# Mutating a minibinder against a PPOX class F420-dependent oxidoreductase

The target is a bacterial PPOX class F420-dependent oxidoreductase of the TIGR03668 family, possibly a single domain of the full protein.

Target sequence: MKLTPQAIEHLLDHWPVARLGTLAEDGRPHQIPVVFVRCGEALWTPIDGKPKAGGLLARTRNVRRDPKVSLLLDHYEDDWKRLWWLRVDGSAEVHNPADPEADPEIAPVLAALRHKYPQYRDVPLLSGRPTLIRVQTLDVQSWCAAPEAFAAA

The binder is a helical miniprotein of 92 residues.

Starting sequence: GAADEERARQLKQLVAILRADFFDDYPEDAPAIAESSIETVLQFLQPAGGPLTPEEERLVRDLFEQLFASAPGASDAEFERRFEEFRRRIGR

Folding the sequences together gives this model.
């Protein structure tokens, strides 16, 4: 069965880790776990902006090449009546704000991230060149095994 | 107490996501990602306790060395065991 709209919004606001899917240069699916936040109509994930020997992280290069992405939230346990997943299919773009704390689009995203992940009150949320990926939602698909599956979230 | 349990949960989640960043598919960046991860954890551990001792810094470095030596598909049980051993030894 599908998750309810209320369950979907709750998961997007509260579920701690998503799997970000991007397209590698050779067309291969590339997937990594990310932290993320819902802010307005978009989903956002912060990126380590420190310089790398190979340049930017793979996820950043992949999004710049091809904006088609997915975010998968899921729950697996041995009691299969508790299984669920939620997939957001979207279009992504890389943001490099010059002053993220003063940027009217980005400052609310940082506040939402610090609220969802209290760790960012004690450590820098953005390191090096400030970088985030914005995902505009194009489609949402979901499944749950039973009505009680969501209660574990 | 409840505050200590919440702090431990926050640290575990932070370490888990930093480990995941290390296994992004550009291995030439591994030393920079490892150092950034270590610095982040050191900052998380300092706020009320002041600077970490050299032994505490060594424990953080040893944790990430162990986690980064594991294959990306290493079990959640292995992560849990290494994190709990680290948590017990660091005492923060």
């Amino acid at each position: 069965m599908k998750l309810t709209p209320q369950a979907i919004e709750h998961l997007l606001d509260h579920w701690p880790v998503a799997r970000l899917g991007t397209l590698a240069e050779d067309g291969r699916p590339h997937q990594i776990p990310v932290v993320f936040v819902r802010c307005g109509e978009a989903l956002w994930t912060p990126i380590d902006g420190k310089p790398k020997a190979g340049g930017l992280l793979a996820r950043t290069r992949n999004v710049r090449r091809d904006p088609k992405v997915s975010l998968l939230l899921d729950h697996y346990e041995d009691d299969w009546k508790r299984l669920w997943w939620l997939r957001v299919d979207g279009s992504a773009e890389v943001h490099n704000p010059a002053d993220p704390e003063a940027d009217p689009e980005i400052a609310p995203v940082l506040a939402a991230l610090r609220h969802k992940y209290p760790q960012y009150r004690d450590v820098p949320l953005l390191s090096g060149r400030p970088t985030l990926i914005r995902v505009q939602t194009l489609d949402v698909q979901s499944w749950c095994a039973a009505p009680e599956a969501f209660a574990a979230a | 107490g409840a505050a200590d349990e919440e702090r431990a949960r926050q640290l575990k989640q932070l370490v888990a996501i930093l480990r995941a960043d290390f296994f992004d598919d550009y291995p030439e960046d591994a030393p920079a990602i490892a150092e950034s991860s270590i610095e982040t954890v050191l900052q998380f551990l300092q706020p009320a306790g002041g600077p970490l001792t050299p032994e505490e810094e060594r424990l953080v470095r040893d944790l990430f060395e162990q986690l980064f030596a594991s294959a990306p598909g290493a079990s959640d049980a292995e992560f849990e065991r290494r994190f709990e051993e680290f948590r017990r030894r660091i005492g923060r």

The site on the target includes a nonpolar patch formed by Val17, Pro33, Val34 and Val35. It also takes in a largely basic stretch from Lys50 to Arg61 and a mixed segment from Tyr117 to Pro124. The binder faces these mainly with helix 1, helix 2 and the loop between them.

All structures and outcomes here are computed predictions, and none comes from an experiment. Each candidate is built from and compared with the reference, the best design so far, which at first is the starting sequence.

## F44V

Binder Phe44, in helix 2, rests against target Gln119 and Val123. The candidate with valine here ranks lower and is set aside. It has no reliable placement on the target, but a plausible explanation is that valine is too short to cover the surface the ring reaches.

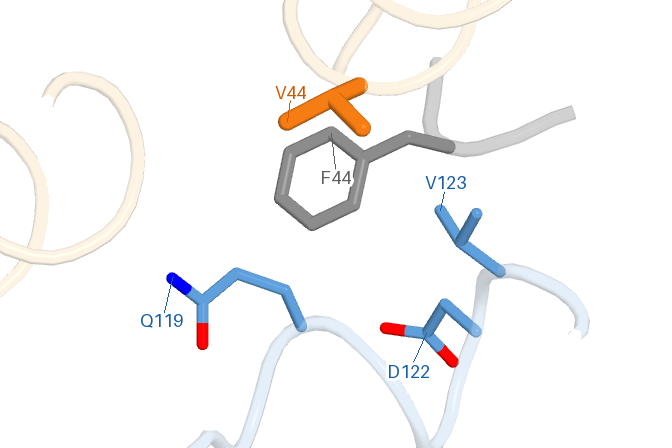
F44V is shown near target Gln119, Asp122 and Val123, with the old side chain in gray, the new one in orange and target residues in blue. Each close-up shows one of several predicted models, with close polar atoms joined by dashes; the discussion ignores those that don't recur across predictions.

## R7Y + Q43M

Binder Arg7, in helix 1, forms a salt bridge with target Asp122, while Gln43 in helix 2 touches target Pro124. The calculation disfavors the pair and leaves the binding geometry uncertain. Tyrosine cannot keep the charge pairing, which may matter, though the two effects cannot be separated.

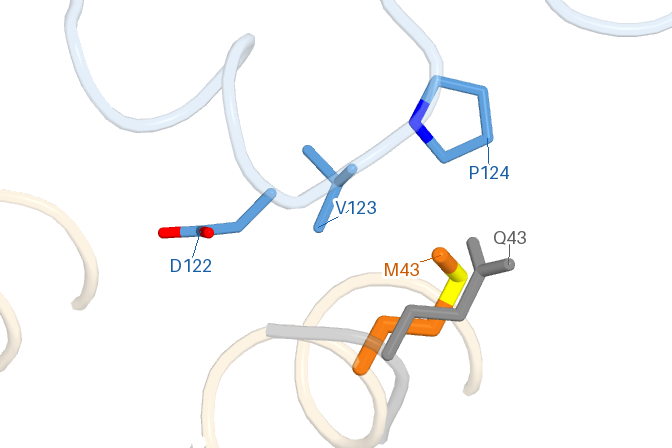
Q43M is laid onto the earlier design's pose beside target Asp122, Val123 and Pro124.

## D24F + D25S

At the end of helix 1, binder Asp24 hydrogen-bonds to target His30 and pairs with target Arg59. Its loop neighbor Asp25 only grazes target His30 and Ala58. Replacing both is computed to be unfavorable, and no dependable complex emerges. Removing acids beside a basic surface could explain this, without singling out either mutation.

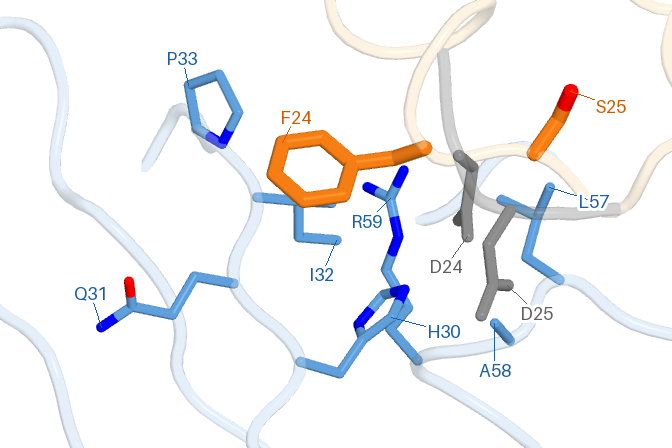
D24F + D25S is overlaid on the earlier pose, near target His30, Ala58 and Arg59.

## D24T + D29E

Binder Asp24, the partner of target His30 and Arg59, changes together with Asp29 in helix 2, which lies against target Lys52 and hydrogen-bonds to the backbone of Ala53 and Gly54. This candidate ranks below the reference, and its contacts cannot be read with confidence. Threonine gives up a charge, while glutamate keeps one but may overshoot the backbone groups. Either could be responsible.

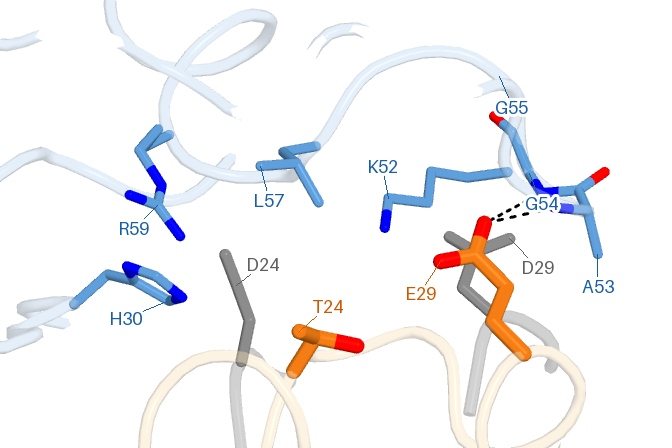
D24T + D29E is shown with target residues including His30, Lys52, Ala53, Gly54 and Arg59.

## A16L

Binder Ala16, in helix 1, makes no persistent contact with the target. With leucine, the modelled interface improves, and A16L is carried forward in the new reference.

Leu16 reaches target Pro33, probably covering nonpolar surface that a methyl group leaves open. Elsewhere, binder Asp25 and Asp29 gain packing against target Leu57 and Ala53, respectively. The gain comes even though binder Tyr26 leaves target Ala58 and binder Asp21 approaches the like charge of target Asp48.

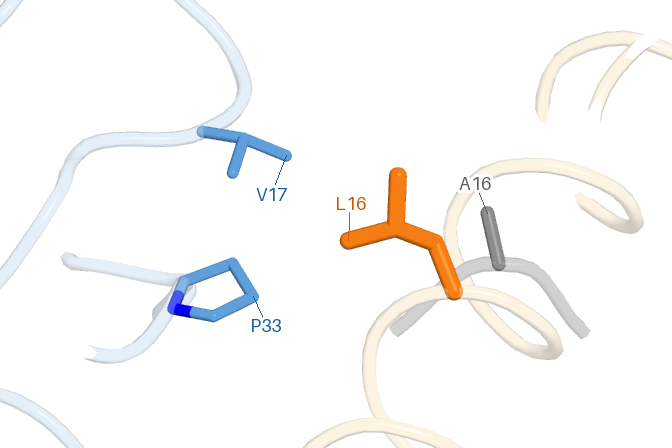
A16L is shown beside target Val17 and Pro33.

## I17L + Q43L

Binder Ile17, in helix 1, sits on target Pro33, Val34 and Val35. In this reference, binder Gln43 touches target Val123 and hydrogen-bonds to the backbone of Asp122. The double leucine candidate is disfavored by the calculation, with no trustworthy pose. Leucine's different branching may fit the patch less well, and it cannot make glutamine's side-chain hydrogen bond, but neither effect is isolated.

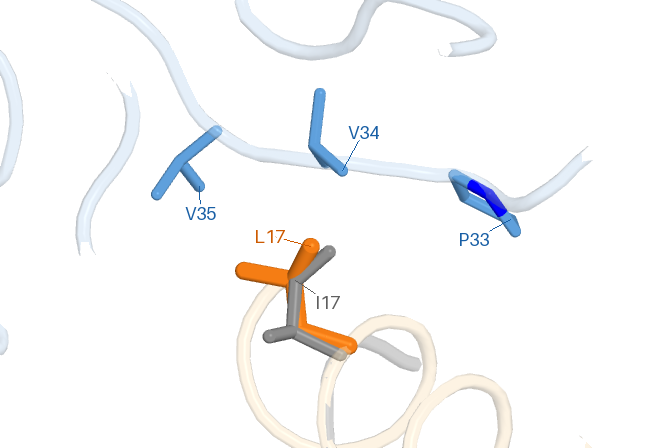
I17L is shown with target Pro33, Val34 and Val35.

## Q10E + I17D

Binder Gln10, in helix 1, meets target Gln119 through packing and a backbone hydrogen bond, while Ile17 covers target Pro33 to Val35. Making both acidic ranks far lower, and the binder's position becomes uncertain. Burying aspartate against a nonpolar patch would strip water from a charge with little compensation. That is a likely cost, although Q10E may contribute too.

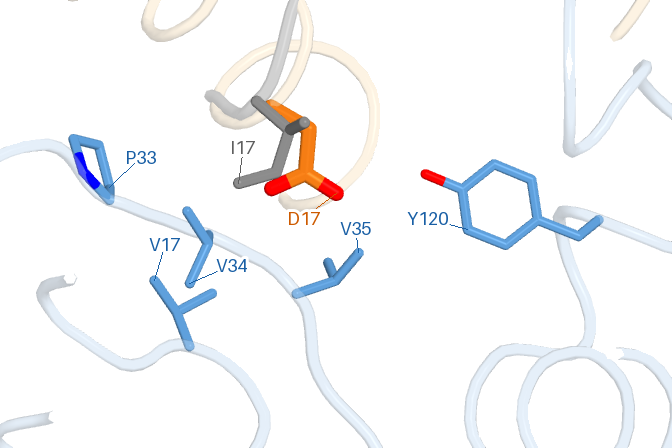
I17D is placed on the earlier pose among target Val17, Pro33, Val34, Val35 and Tyr120.

## Q13I

Binder Gln13, in helix 1, hydrogen-bonds to target Gln119. Isoleucine is strongly favored by the calculation, so Q13I joins A16L in the reference.

Ile13 lies against target Val17 and Tyr117. Binder Gln10 also gains contact with target Pro118, and binder Ser36 loses a hydrogen bond to target Lys50. Position 13 is about a helical turn from Leu16 and Ile17, so the mutation probably extends a continuous hydrophobic face. Burying that surface appears to be worth more than a hydrogen bond for which water can compete.

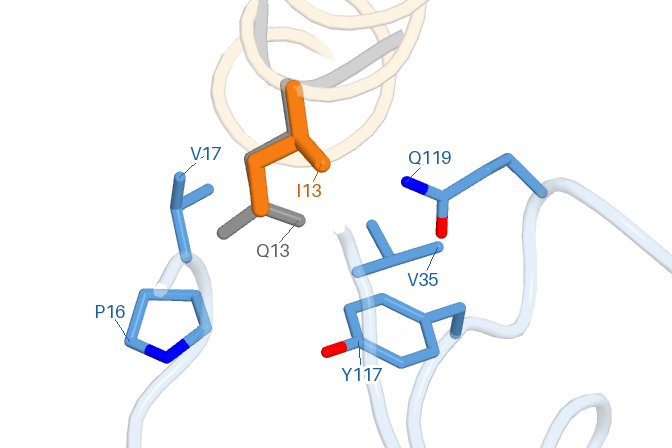
Q13I is shown among target Pro16, Val17, Val35, Tyr117 and Gln119.

## D29V

Binder Asp29 now contacts target Lys52 and Ala53 and hydrogen-bonds to the Ala53 backbone. Valine is computed to be highly unfavorable and yields no credible docking arrangement. It cannot accept a hydrogen bond through its side chain or complement the nearby lysines, which suggests that this target loop needs a polar partner.

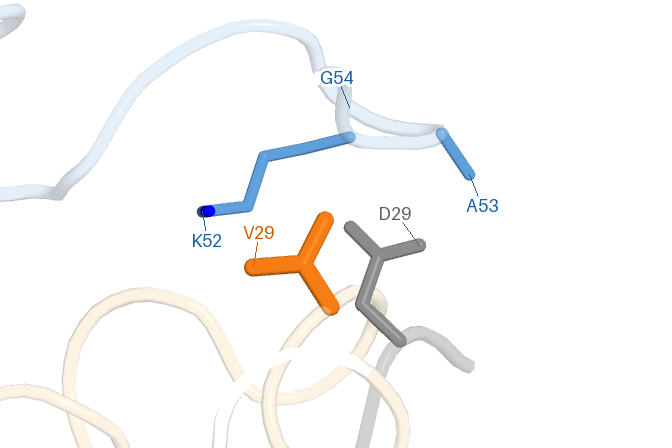
D29V is superimposed on the earlier pose beside target Lys52, Ala53 and Gly54.

## D24L

In the reference, binder Asp24 nestles against target Ile32, Ala58 and Arg59. It hydrogen-bonds to His30 and the target backbone and forms a salt bridge with Arg59. The modelled interface deteriorates with leucine.

Leu24 holds no lasting contact. Binder Gln43 also loses target Asp122 and Val123, and binder Asp76 loses a salt bridge to target Arg19, although Ser36 regains its bond to target Lys50. This single mutation supports the inference that Asp24 is a polar anchor, consistent with the paired phenylalanine and threonine variants.

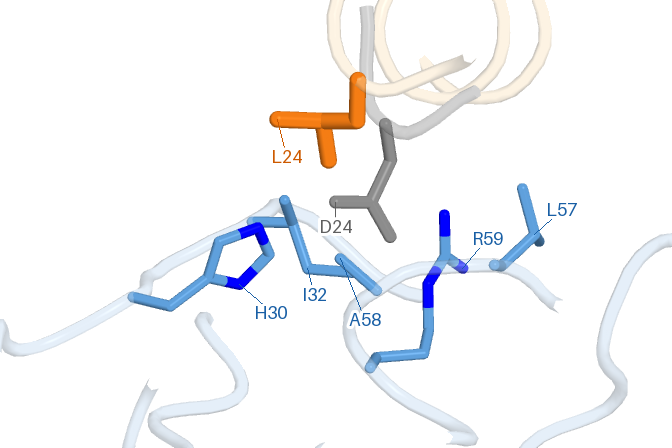
D24L is shown with target His30, Ile32, Leu57, Ala58 and Arg59.

## D25S + Y26E

In the binder's loop, Asp25 now pairs with target Lys52 and touches Leu57. Binder Tyr26 packs and hydrogen-bonds with target Gly54 and Arg61. The candidate ranks higher, and both mutations enter the reference.

Glu26 forms a salt bridge with target Arg61, while Ser25 only brushes Leu57. The loop keeps its net charge, so the benefit may come from placing the acid where it meets arginine. Neither mutation is tested alone, and the credit belongs to the pair.

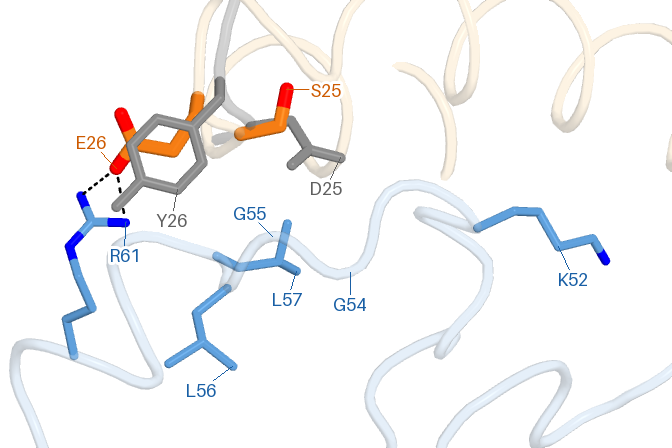
D25S + Y26E is shown near target Lys52, Gly54, Leu57 and Arg61.

## Q10D + I13M

Binder Gln10 contacts target Gln119, and Ile13 rests on target Val17 and Tyr117. This combination is computed to be unfavorable.

Asp10 keeps the Gln119 contacts and Met13 adds target Pro16, but binder Leu16 loses the contact it has with target Val17 in the reference. Flexible methionine may disturb neighboring packing, or the new charge may be costly. The contacts do not settle which.

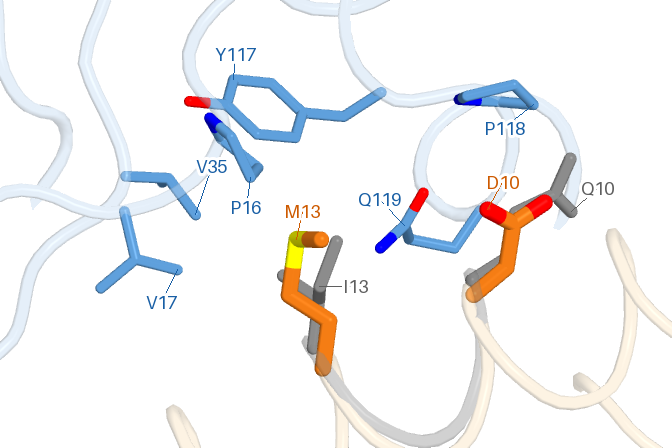
Q10D + I13M is shown with target Pro16, Val17, Tyr117 and Gln119.

## Q10W

Here binder Gln10, with its packing and backbone hydrogen bond to target Gln119, changes alone. The calculation disfavors tryptophan.

Trp10 spreads over target Tyr117, Pro118 and Gln119, and binder Ile13 gains target Pro16. However, binder Leu14 loses target Tyr120 and Val123, and Gln43 loses its bond to target Asp122. The bulky ring may prop its neighbors away from the surface.

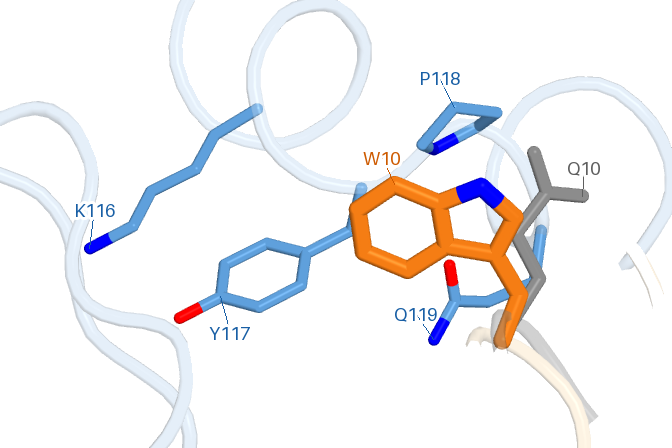
Q10W is shown beside target Lys116, Tyr117, Pro118 and Gln119.

## L16I

Binder Leu16 currently leans on target Val17. Its isomer ranks about the same, so the reference keeps leucine.

Ile16 touches target Pro33 instead. Binder Asp21 is no longer close to target Asp48, and the bridge from binder Asp76 to target Arg19 is lost. Either branched hydrophobe seems able to serve this part of the patch.

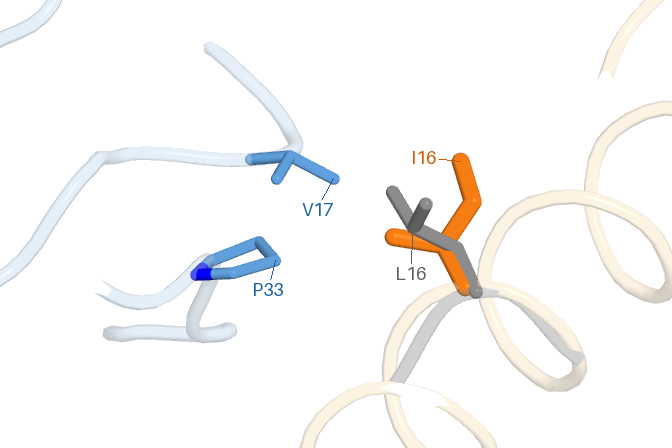
L16I is shown next to target Val17 and Pro33.

## S36A

Binder Ser36, in helix 2, lies against target Lys50. Alanine leaves the ranking essentially unchanged and is not adopted. Ala36 only skims Lys50, and binder Asp21 again loses its proximity to target Asp48. The serine hydroxyl appears to contribute little.

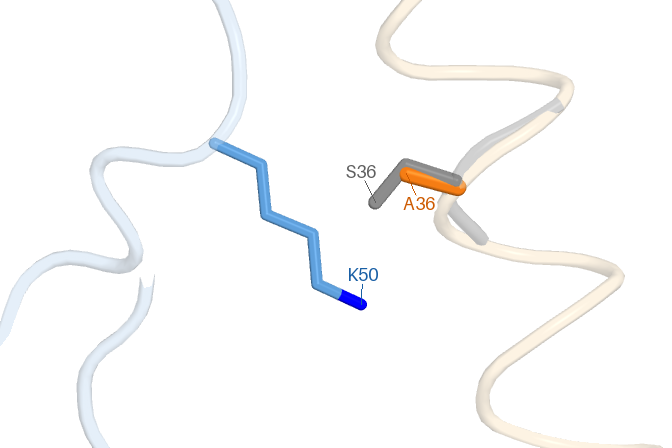
S36A is shown beside target Lys50.

## Q43N

Binder Gln43 hydrogen-bonds to the backbone of target Asp122 and touches Val123. Shortening it is computed to be roughly neutral, and glutamine stays.

Asn43 makes no consistent contact, while the close approach of binder Asp21 to target Asp48 disappears. The Gln43 contacts may be dispensable, or reduced repulsion may offset their loss.

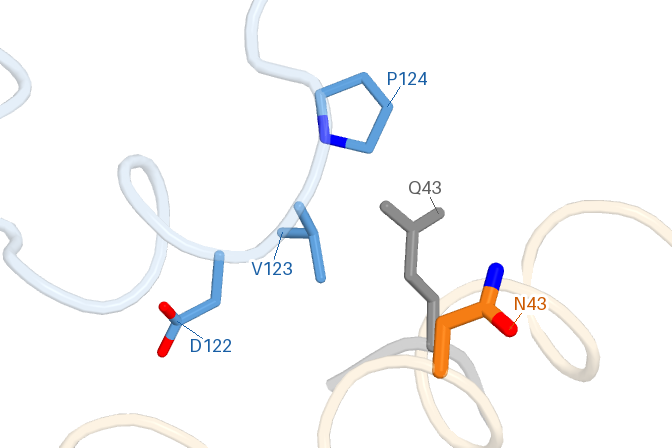
Q43N is shown with target Asp122, Val123 and Pro124.

## Q10F

Phenylalanine replaces binder Gln10, the neighbor of target Gln119. The candidate ranks lower than the reference.

Phe10 contacts target Gln119 and Tyr120. Binder Ile33 and Gln43 gain target Lys50 and Pro124, respectively, and binder Asp21 is no longer near target Asp48. Yet binder Leu14 loses target Tyr120 and Val123, just as with tryptophan. The shared loss suggests that Leu14 packing matters more than what an aromatic ring adds.

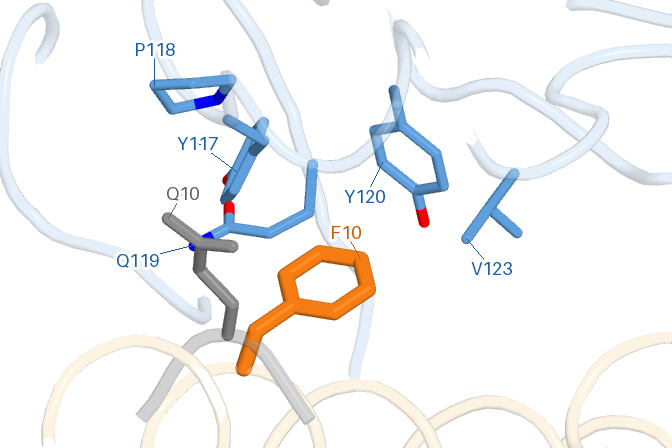
Q10F is shown among target Tyr117, Pro118, Gln119, Tyr120 and Val123.

## Q13I + A16L + D25S + Y26E

The best design carries these four mutations. It ranks far higher than the start, and its interface is predicted with confidence.

Final sequence: GAADEERARQLKILVLILRADFFDSEPEDAPAIAESSIETVLQFLQPAGGPLTPEEERLVRDLFEQLFASAPGASDAEFERRFEEFRRRIGR

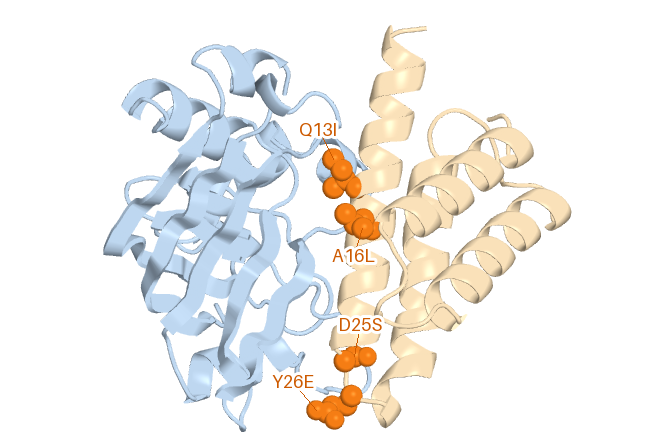
The whole final complex is shown with the target in pale blue, the binder in pale orange and the side chains that differ from the start as orange spheres.

## What this target wants from a binder

The predictions favor an aliphatic face on binder helix 1. Ile13, Leu16 and Ile17 cover target Val17, Tyr117 and Pro33 to Val35, while Leu14 meets target Tyr120 and Val123. Isoleucine at position 13 gives the largest computed gain, and position 16 accepts leucine or isoleucine. On helix 2, phenylalanine is preferred to valine at position 44.

Toward the target's basic stretch, the predictions favor well-placed acids: binder Asp24 at target His30 and Arg59, Glu26 (alongside Ser25) at target Arg61, and Asp29 at the target's loop backbone. Binder Arg7 and Asp76 add modelled salt bridges whose individual worth is untested. Positions 36 and 43 tolerate the smaller residues tried.

The calculations argue against nonpolar replacements for Asp24 or Asp29 and against aromatic rings at position 10, where no candidate improves on glutamine. Charge at position 17 also looks best avoided, though that evidence comes from a paired mutation.